The target is a plasmid-related protein from Pseudomonadota.

Target sequence: METSATEKWLADKFKSPLLRMADLAEVLYRSEDGLRVSLYRDCELSQRLNAARVKIGRRVYFRIQDVARILDEGVQ

Starting nanobody (VHH), numbered sequentially along the chain: QLQLVESGGGLVQAGGSLRLSCTASGSTYDMGWFRQGPGKEREFVAYIFLSNGRTYYADSVKGRFTISRDNAKNTLYLQMNSLKSEDTAVYYCAAISASNESEFVWGKGTRVTVSS

A model of the two together, with the target as the first chain:
Amino acid sequence: METSATEKWLADKFKSPLLRMADLAEVLYRSEDGLRVSLYRDCELSQRLNAARVKIGRRVYFRIQDVARILDEGVQ
Amino acid sequence: QLQLVESGGGLVQAGGSLRLSCTASGSTYDMGWFRQGPGKEREFVAYIFLSNGRTYYADSVKGRFTISRDNAKNTLYLQMNSLKSEDTAVYYCAAISASNESEFVWGKGTRVTVSS
């Protein structure tokens, strides 16, 4: 029943429960294009990020709860 | 198949209040309110995570709007106080379905017009 410190940090930094592609790229220390390419690869990171993904119209977002879990549990 | 039915929109003078309601026909995870003003993209207004009930608000509405959920009625509310002309928009209820967590299910929207 708890919000992780990472989730709070993401919410405070980006002021949203949903991260845009550019926001997620910043969090992961990647370019937006680099992140976009990574999402097409069949690997653990892309699978977890795509599971965090939701669409609003034509725009793609990532749920901060899922992103926080990915960051807390580590990747690669 | 999850359906969302919104109500409560209308014409209101600046400084006034409205309460929007959204009833879900089935199980949901996250729920939220989004809005689309004239010539603008649909934007986040308020959001609630089902897992822990934590709420989030867009900066433009903090302190004026309150999102809440009545689990017994499977209904999401948005209490809008101190309304401003820039709040004029079509407001959409959105939810993540328990059966398809990758996409939002959307209501038809309810129009809110704030006159000066």

Every structure and every effect on binding described here is computed rather than measured.

The mutation R54->Q, in the binder's CDR2 loop, ranks far better than the starting design. Arginine only rests against target T3, whereas glutamine keeps that contact and adds a hydrogen bond to it. A shorter, neutral amide plausibly suits this small polar partner better than a long, charged side chain. The variant becomes the template, the design on which further mutations are made.

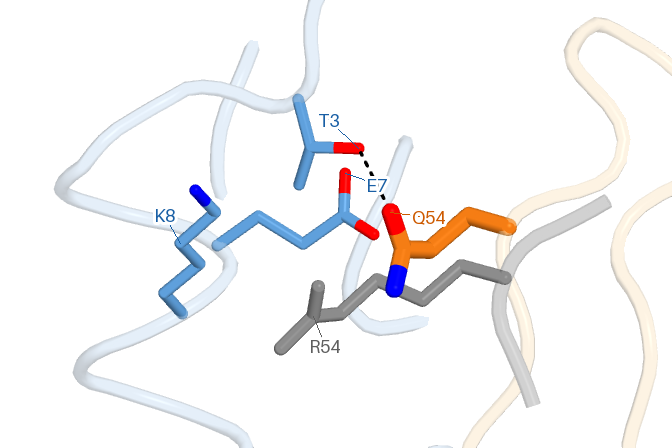
R54->Q is shown with target T3, E7 and K8, the old side chain in gray, the new one in orange and the target's residues in blue. Each close-up shows one of several predicted models, with close polar atoms joined by dashes; only those that persist from model to model count as bonds in the text.

In CDR3, E103->Y scores about level with the template. The glutamate lies against target K55, while the tyrosine only grazes target V54 and K55. Elsewhere, binder N52 gains hydrogen bonds to target T3 and the backbone of target M1, and binder D59 meets target K15. These additions bring no net benefit, and the template stands.

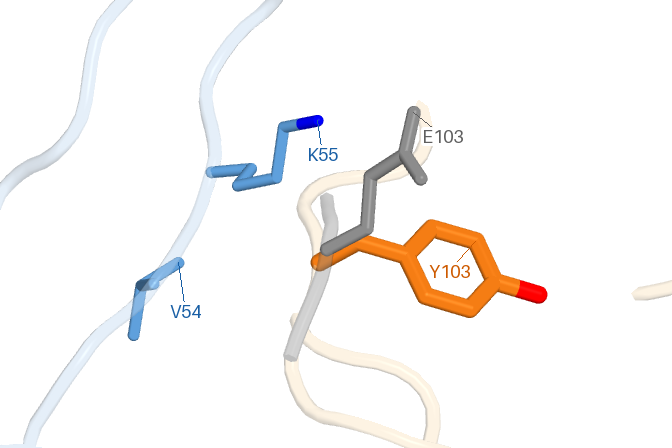
E103->Y is shown with target V54 and K55.

Shortening the same side chain with E103->D also leaves the rank essentially unchanged. Aspartate gives up the contact with target K55 and finds no lasting partner, while binder N52 again gains a hydrogen bond to target T3. The side chain at 103 appears to contribute little, and glutamate stays.

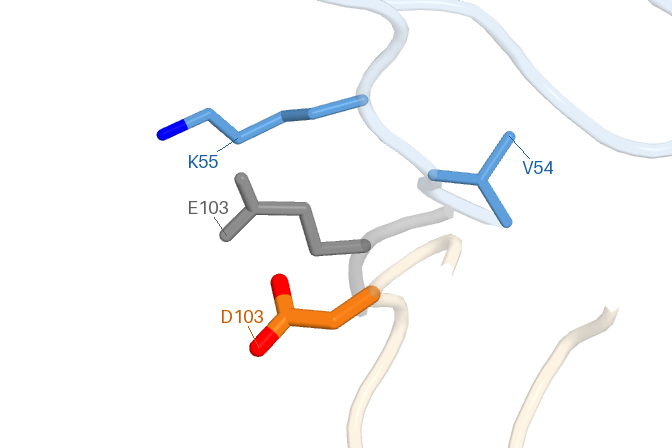
E103->D appears alongside target V54 and K55.

The CDR2 variant F49->Y ranks worse than the template. Phenylalanine nestles among target P17, R63, I64 and Q65. Tyrosine still packs against the last three and forms hydrogen bonds to the target backbone at P17, I64 and Q65. Those bonds may not repay the cost of stripping water from a hydroxyl and fitting it into a snug site.

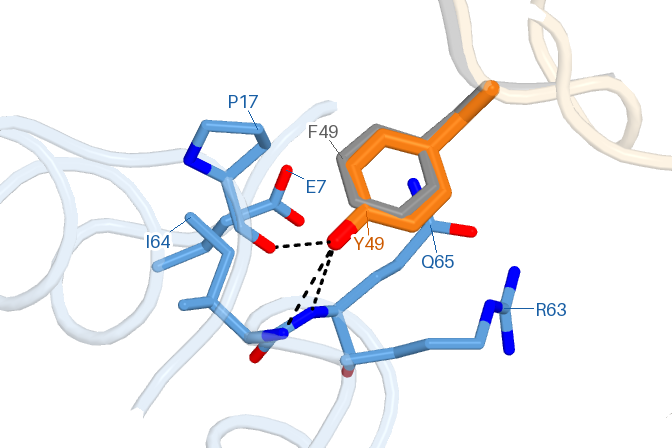
F49->Y is drawn among target P17, R63, I64 and Q65.

Enlarging a CDR3 ring with F104->W puts the design far below the template. Both side chains contact the hydrophobic patch of target L18, V54 and I56, but with tryptophan the main-chain hydrogen bond from this residue to target K55 is absent. The bulkier ring may sit poorly on the patch and shift the loop against the target's strand.

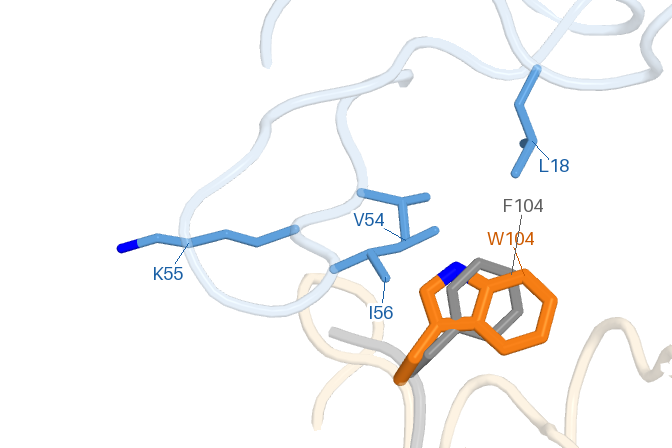
F104->W is shown with target L18, V54, K55 and I56.

A variant combining F49->K and E103->Q ranks far worse. In the template, F49 contacts target P17, R63, I64 and Q65, and E103 leans on target K55. The variant cannot be placed reliably on the target, so its contacts are unknown. Since position 103 has tolerated other changes, a lysine replacing the ring beside positively charged target R63 is the likelier cause, though neither mutation is tested alone.

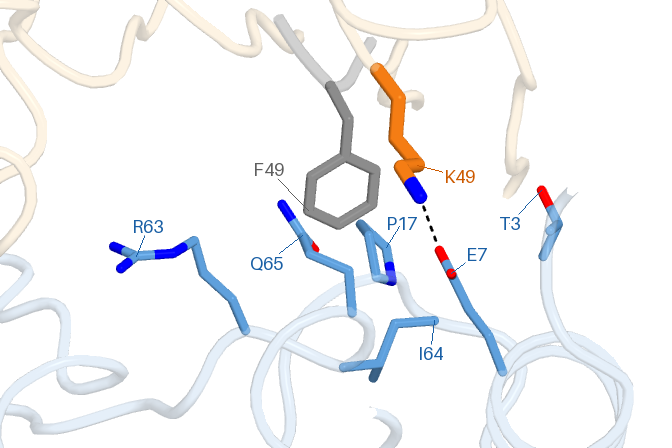
F49->K is pictured with target P17, R63, I64 and Q65.

With F104->E, the design scores below the template. Glutamate holds no stable contact with the target, so the packing against target L18, V54 and I56 disappears. The main-chain hydrogen bonds from binder residues 102 and 104 to target K55 go too. A carboxylate is a poor match for aliphatic side chains, and losing the ring probably loosens the neighboring stretch of CDR3.

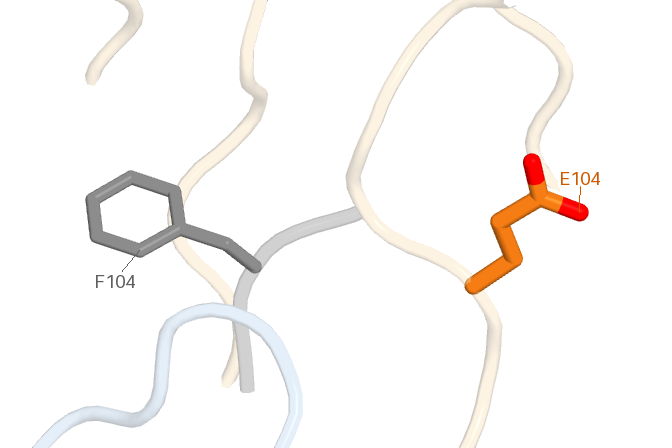
F104->E is shown with the old binder laid onto the new pose and no target residue near enough to draw.

F49->L ranks far worse than the template. No dependable model of the complex emerges to show what becomes of the ring's contacts with target P17, R63, I64 and Q65. Leucine is nonpolar but smaller and branched, which suggests that hydrophobicity alone does not satisfy this site.

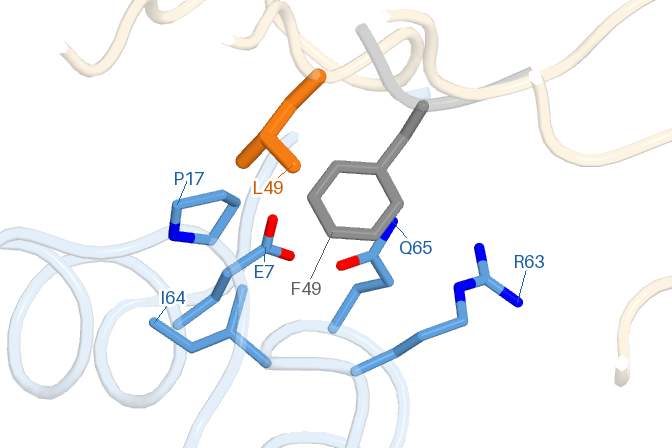
F49->L appears with target P17, R63, I64 and Q65.

F49->M likewise scores far below the template, and its placement on the target is also uncertain. Methionine can bend to fit many cavities but lacks a broad, flat face. Taken together, the variants at 49 suggest that the surface around target P17 and I64 prefers an unsubstituted aromatic ring, and phenylalanine remains.

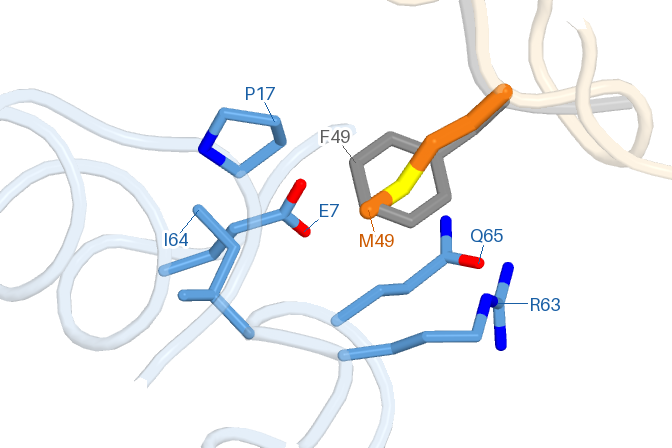
F49->M is drawn with target P17, R63, I64 and Q65.

The CDR3 mutation S102->D makes no appreciable difference to the rank. Aspartate preserves serine's main-chain hydrogen bond to target K55 and adds a salt bridge to target R53. Ion pairs often gain about as much as they lose in hydration, which may be the case here. The template keeps serine.

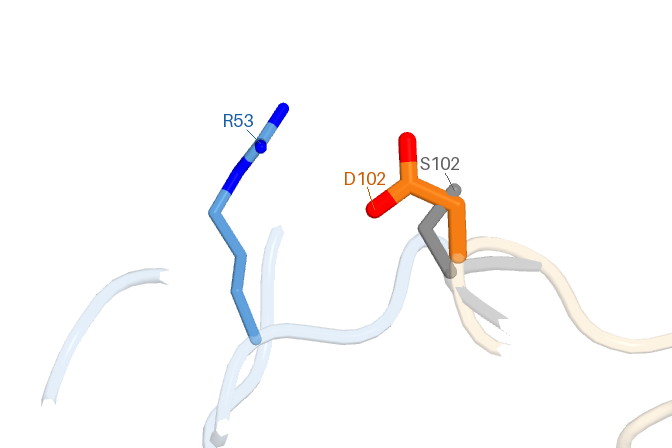
S102->D is shown with target R53.

Together, S51->N in CDR2 and E101->P in CDR3 score above the template. Asparagine retains serine's hydrogen bond to target Q65, while binder N52 loses its own bond to that residue. Position 101 stays peripheral, with glutamate brushing target V54 and proline brushing target R53 and V54. The contacts do not explain the gain. Proline may stiffen the loop, but neither mutation can be credited separately, and both pass into the new template.

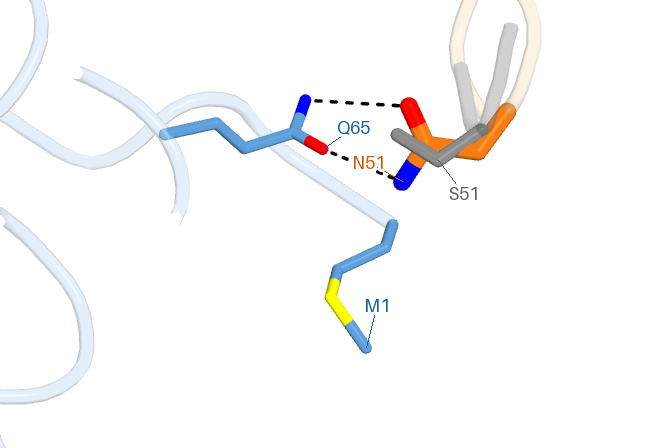
S51->N is pictured with target M1 and Q65.

Pairing N52->H with F104->E gives a variant that ranks far worse. In the current template, N52 hydrogen-bonds to target T3, and F104 covers target L18, V54 and I56 while bonding to the backbone of target K55. The variant yields no trustworthy binding geometry. F104->E is unfavorable alone on the previous template and probably contributes, but the histidine's share is unknown.

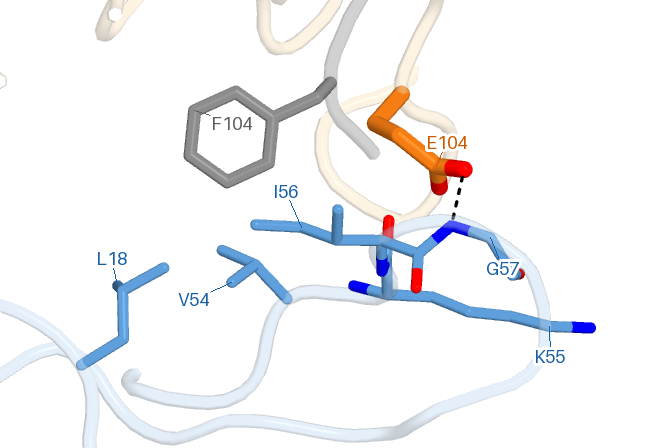
F104->E is drawn with target L18, V54, K55 and I56.

The single mutation N52->R falls far below the template. In place of the hydrogen bond to target T3, arginine contacts target M1 and forms a salt bridge with target E7. Meanwhile, binder N51 loses its hydrogen bond to target Q65. Accommodating so long a side chain may disturb CDR2 at a cost greater than the ion pair returns.

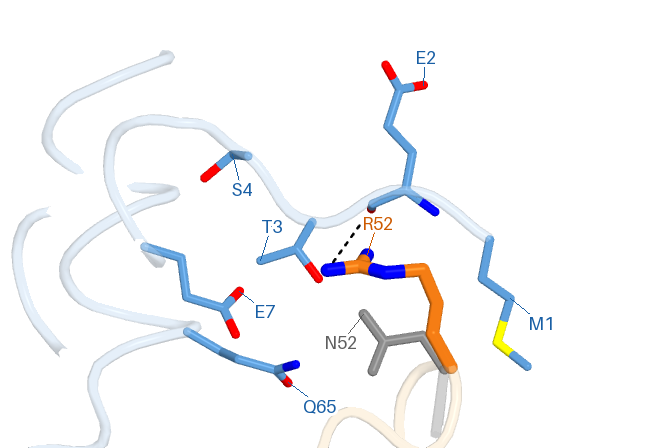
N52->R appears with target M1, T3, E7 and Q65.

At the far edge of CDR2, Y56->R ranks far worse. The template's tyrosine does two jobs, hydrogen-bonding to target E7 and packing against target E7, A11 and I64, all in helices. With arginine, the modelled complex is too uncertain to interpret. A flexible, charged chain presumably cannot replace the ring on this partly nonpolar surface, even with an acidic partner nearby.

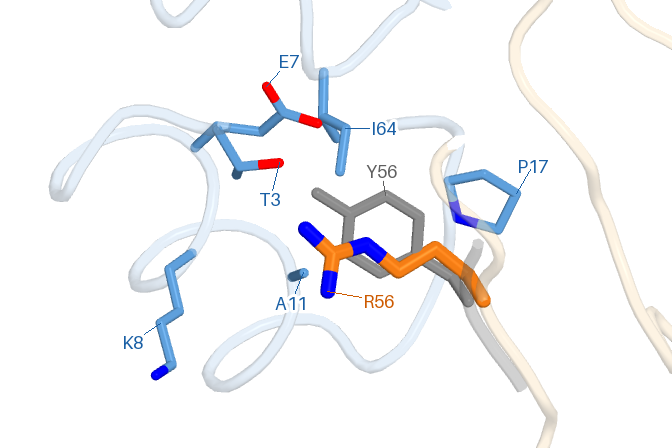
Y56->R is shown with target E7, A11, P17 and I64.

I96->Y, near the start of CDR3, scores below the template. Isoleucine only skims target V54 and R63, whereas tyrosine settles against the latter. However, binder Y47 loses contact with target L18, and binder F104 loses its main-chain bond to target K55. The larger residue seems to make its own contact at the expense of the surrounding fit.

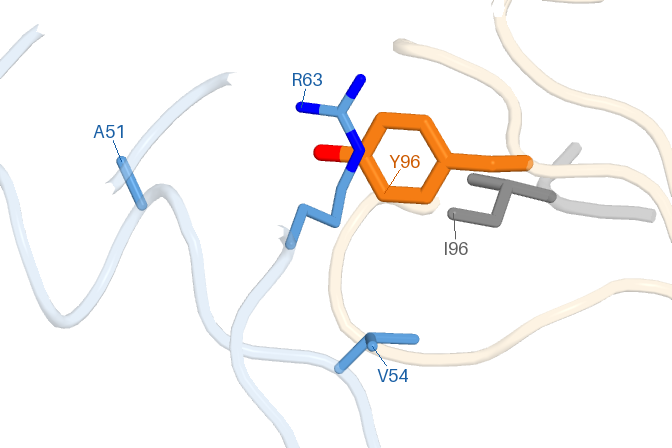
I96->Y is pictured with target A51, V54 and R63.

The variant carrying Y56->V and E103->Q ranks far worse than the template. Valine touches target A11, S16 and P17 but lacks tyrosine's contacts with target E7 and I64, including the hydrogen bond. Residue 103 merely trades a faint contact with target K55 for one with target V54. Binder Y47 also parts from target L18, binder F49 from target R63, and binder F104 from the backbone of target K55. Loss of the tyrosine is the more plausible cause, although the pair does not isolate it.

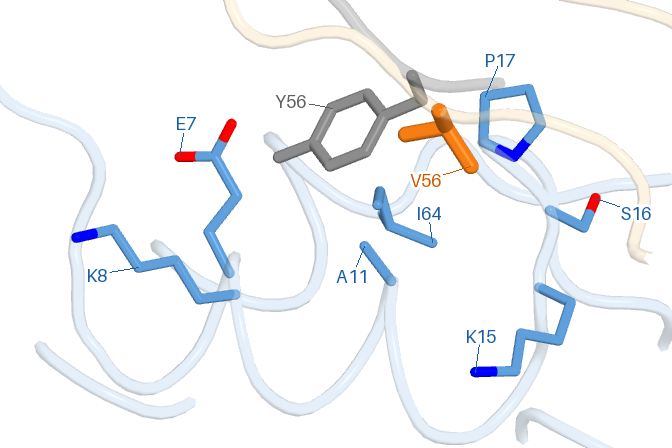
Y56->V is drawn with target E7, A11, S16, P17 and I64.

N52->T ranks better than the template. Threonine exchanges asparagine's hydrogen bond to target T3 for packing against target M1. Binder F49 gains a contact with target E7 and binder I96 with target R63, although binder F104 loses its main-chain bond to target K55. That bond is therefore not essential to a good rank. Given the result with arginine, a compact residue at 52 may let CDR2 settle more closely, and threonine is carried forward.

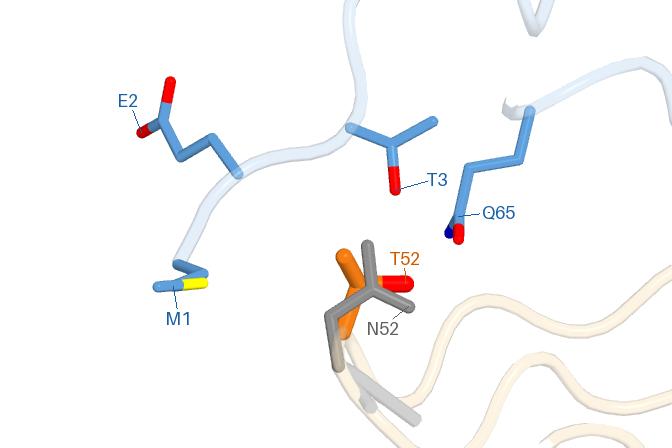
N52->T is shown with target M1, E2, T3 and Q65.

The best design overall combines S51->N, N52->T, R54->Q and E101->P. It ranks far better than the start, and its interface is predicted with confidence.

Final sequence: QLQLVESGGGLVQAGGSLRLSCTASGSTYDMGWFRQGPGKEREFVAYIFLNTGQTYYADSVKGRFTISRDNAKNTLYLQMNSLKSEDTAVYYCAAISASNPSEFVWGKGTRVTVSS

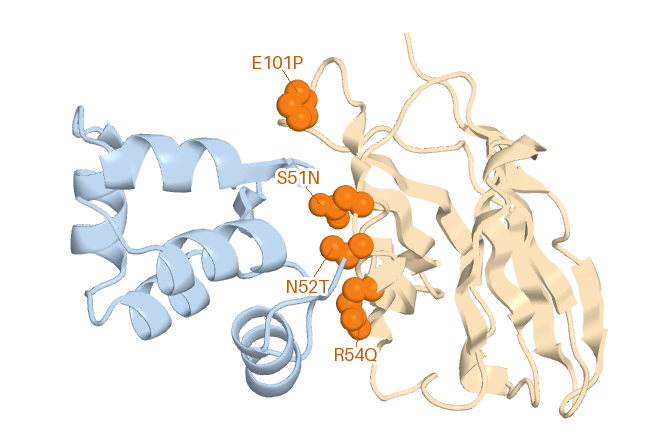
The whole final complex is shown with the target in pale blue, the binder in pale orange and the side chains that differ from the start as orange spheres.

Against this target, the predictions favor a binder built around three aromatic residues. Position 49 calls for phenylalanine against target P17, R63, I64 and Q65. Position 56 calls for tyrosine, which covers target A11 and I64 while hydrogen-bonding to target E7. Position 104 calls for phenylalanine on target L18, V54 and I56. Binder F34, F44, Y47 and W106 extend the packing over target P17, L18 and I56, and binder D30 and D59 form salt bridges with target R63 and K15, respectively, though none of these supporting residues is varied here.

Near the target's N-terminus, the predictions prefer neutral side chains of modest size, with glutamine at binder position 54 and threonine at 52. Asparagine at 51 and proline at 101 are favored as a pair, while 102 and 103 tolerate the single mutations tried. The changes to avoid are arginine at 52 or 54, added bulk at 96 or 104, a hydroxyl on the ring at 49, and charged or aliphatic replacements for the key aromatics. An extra hydrogen bond or salt bridge does not by itself improve predicted binding, particularly when the surrounding fit suffers.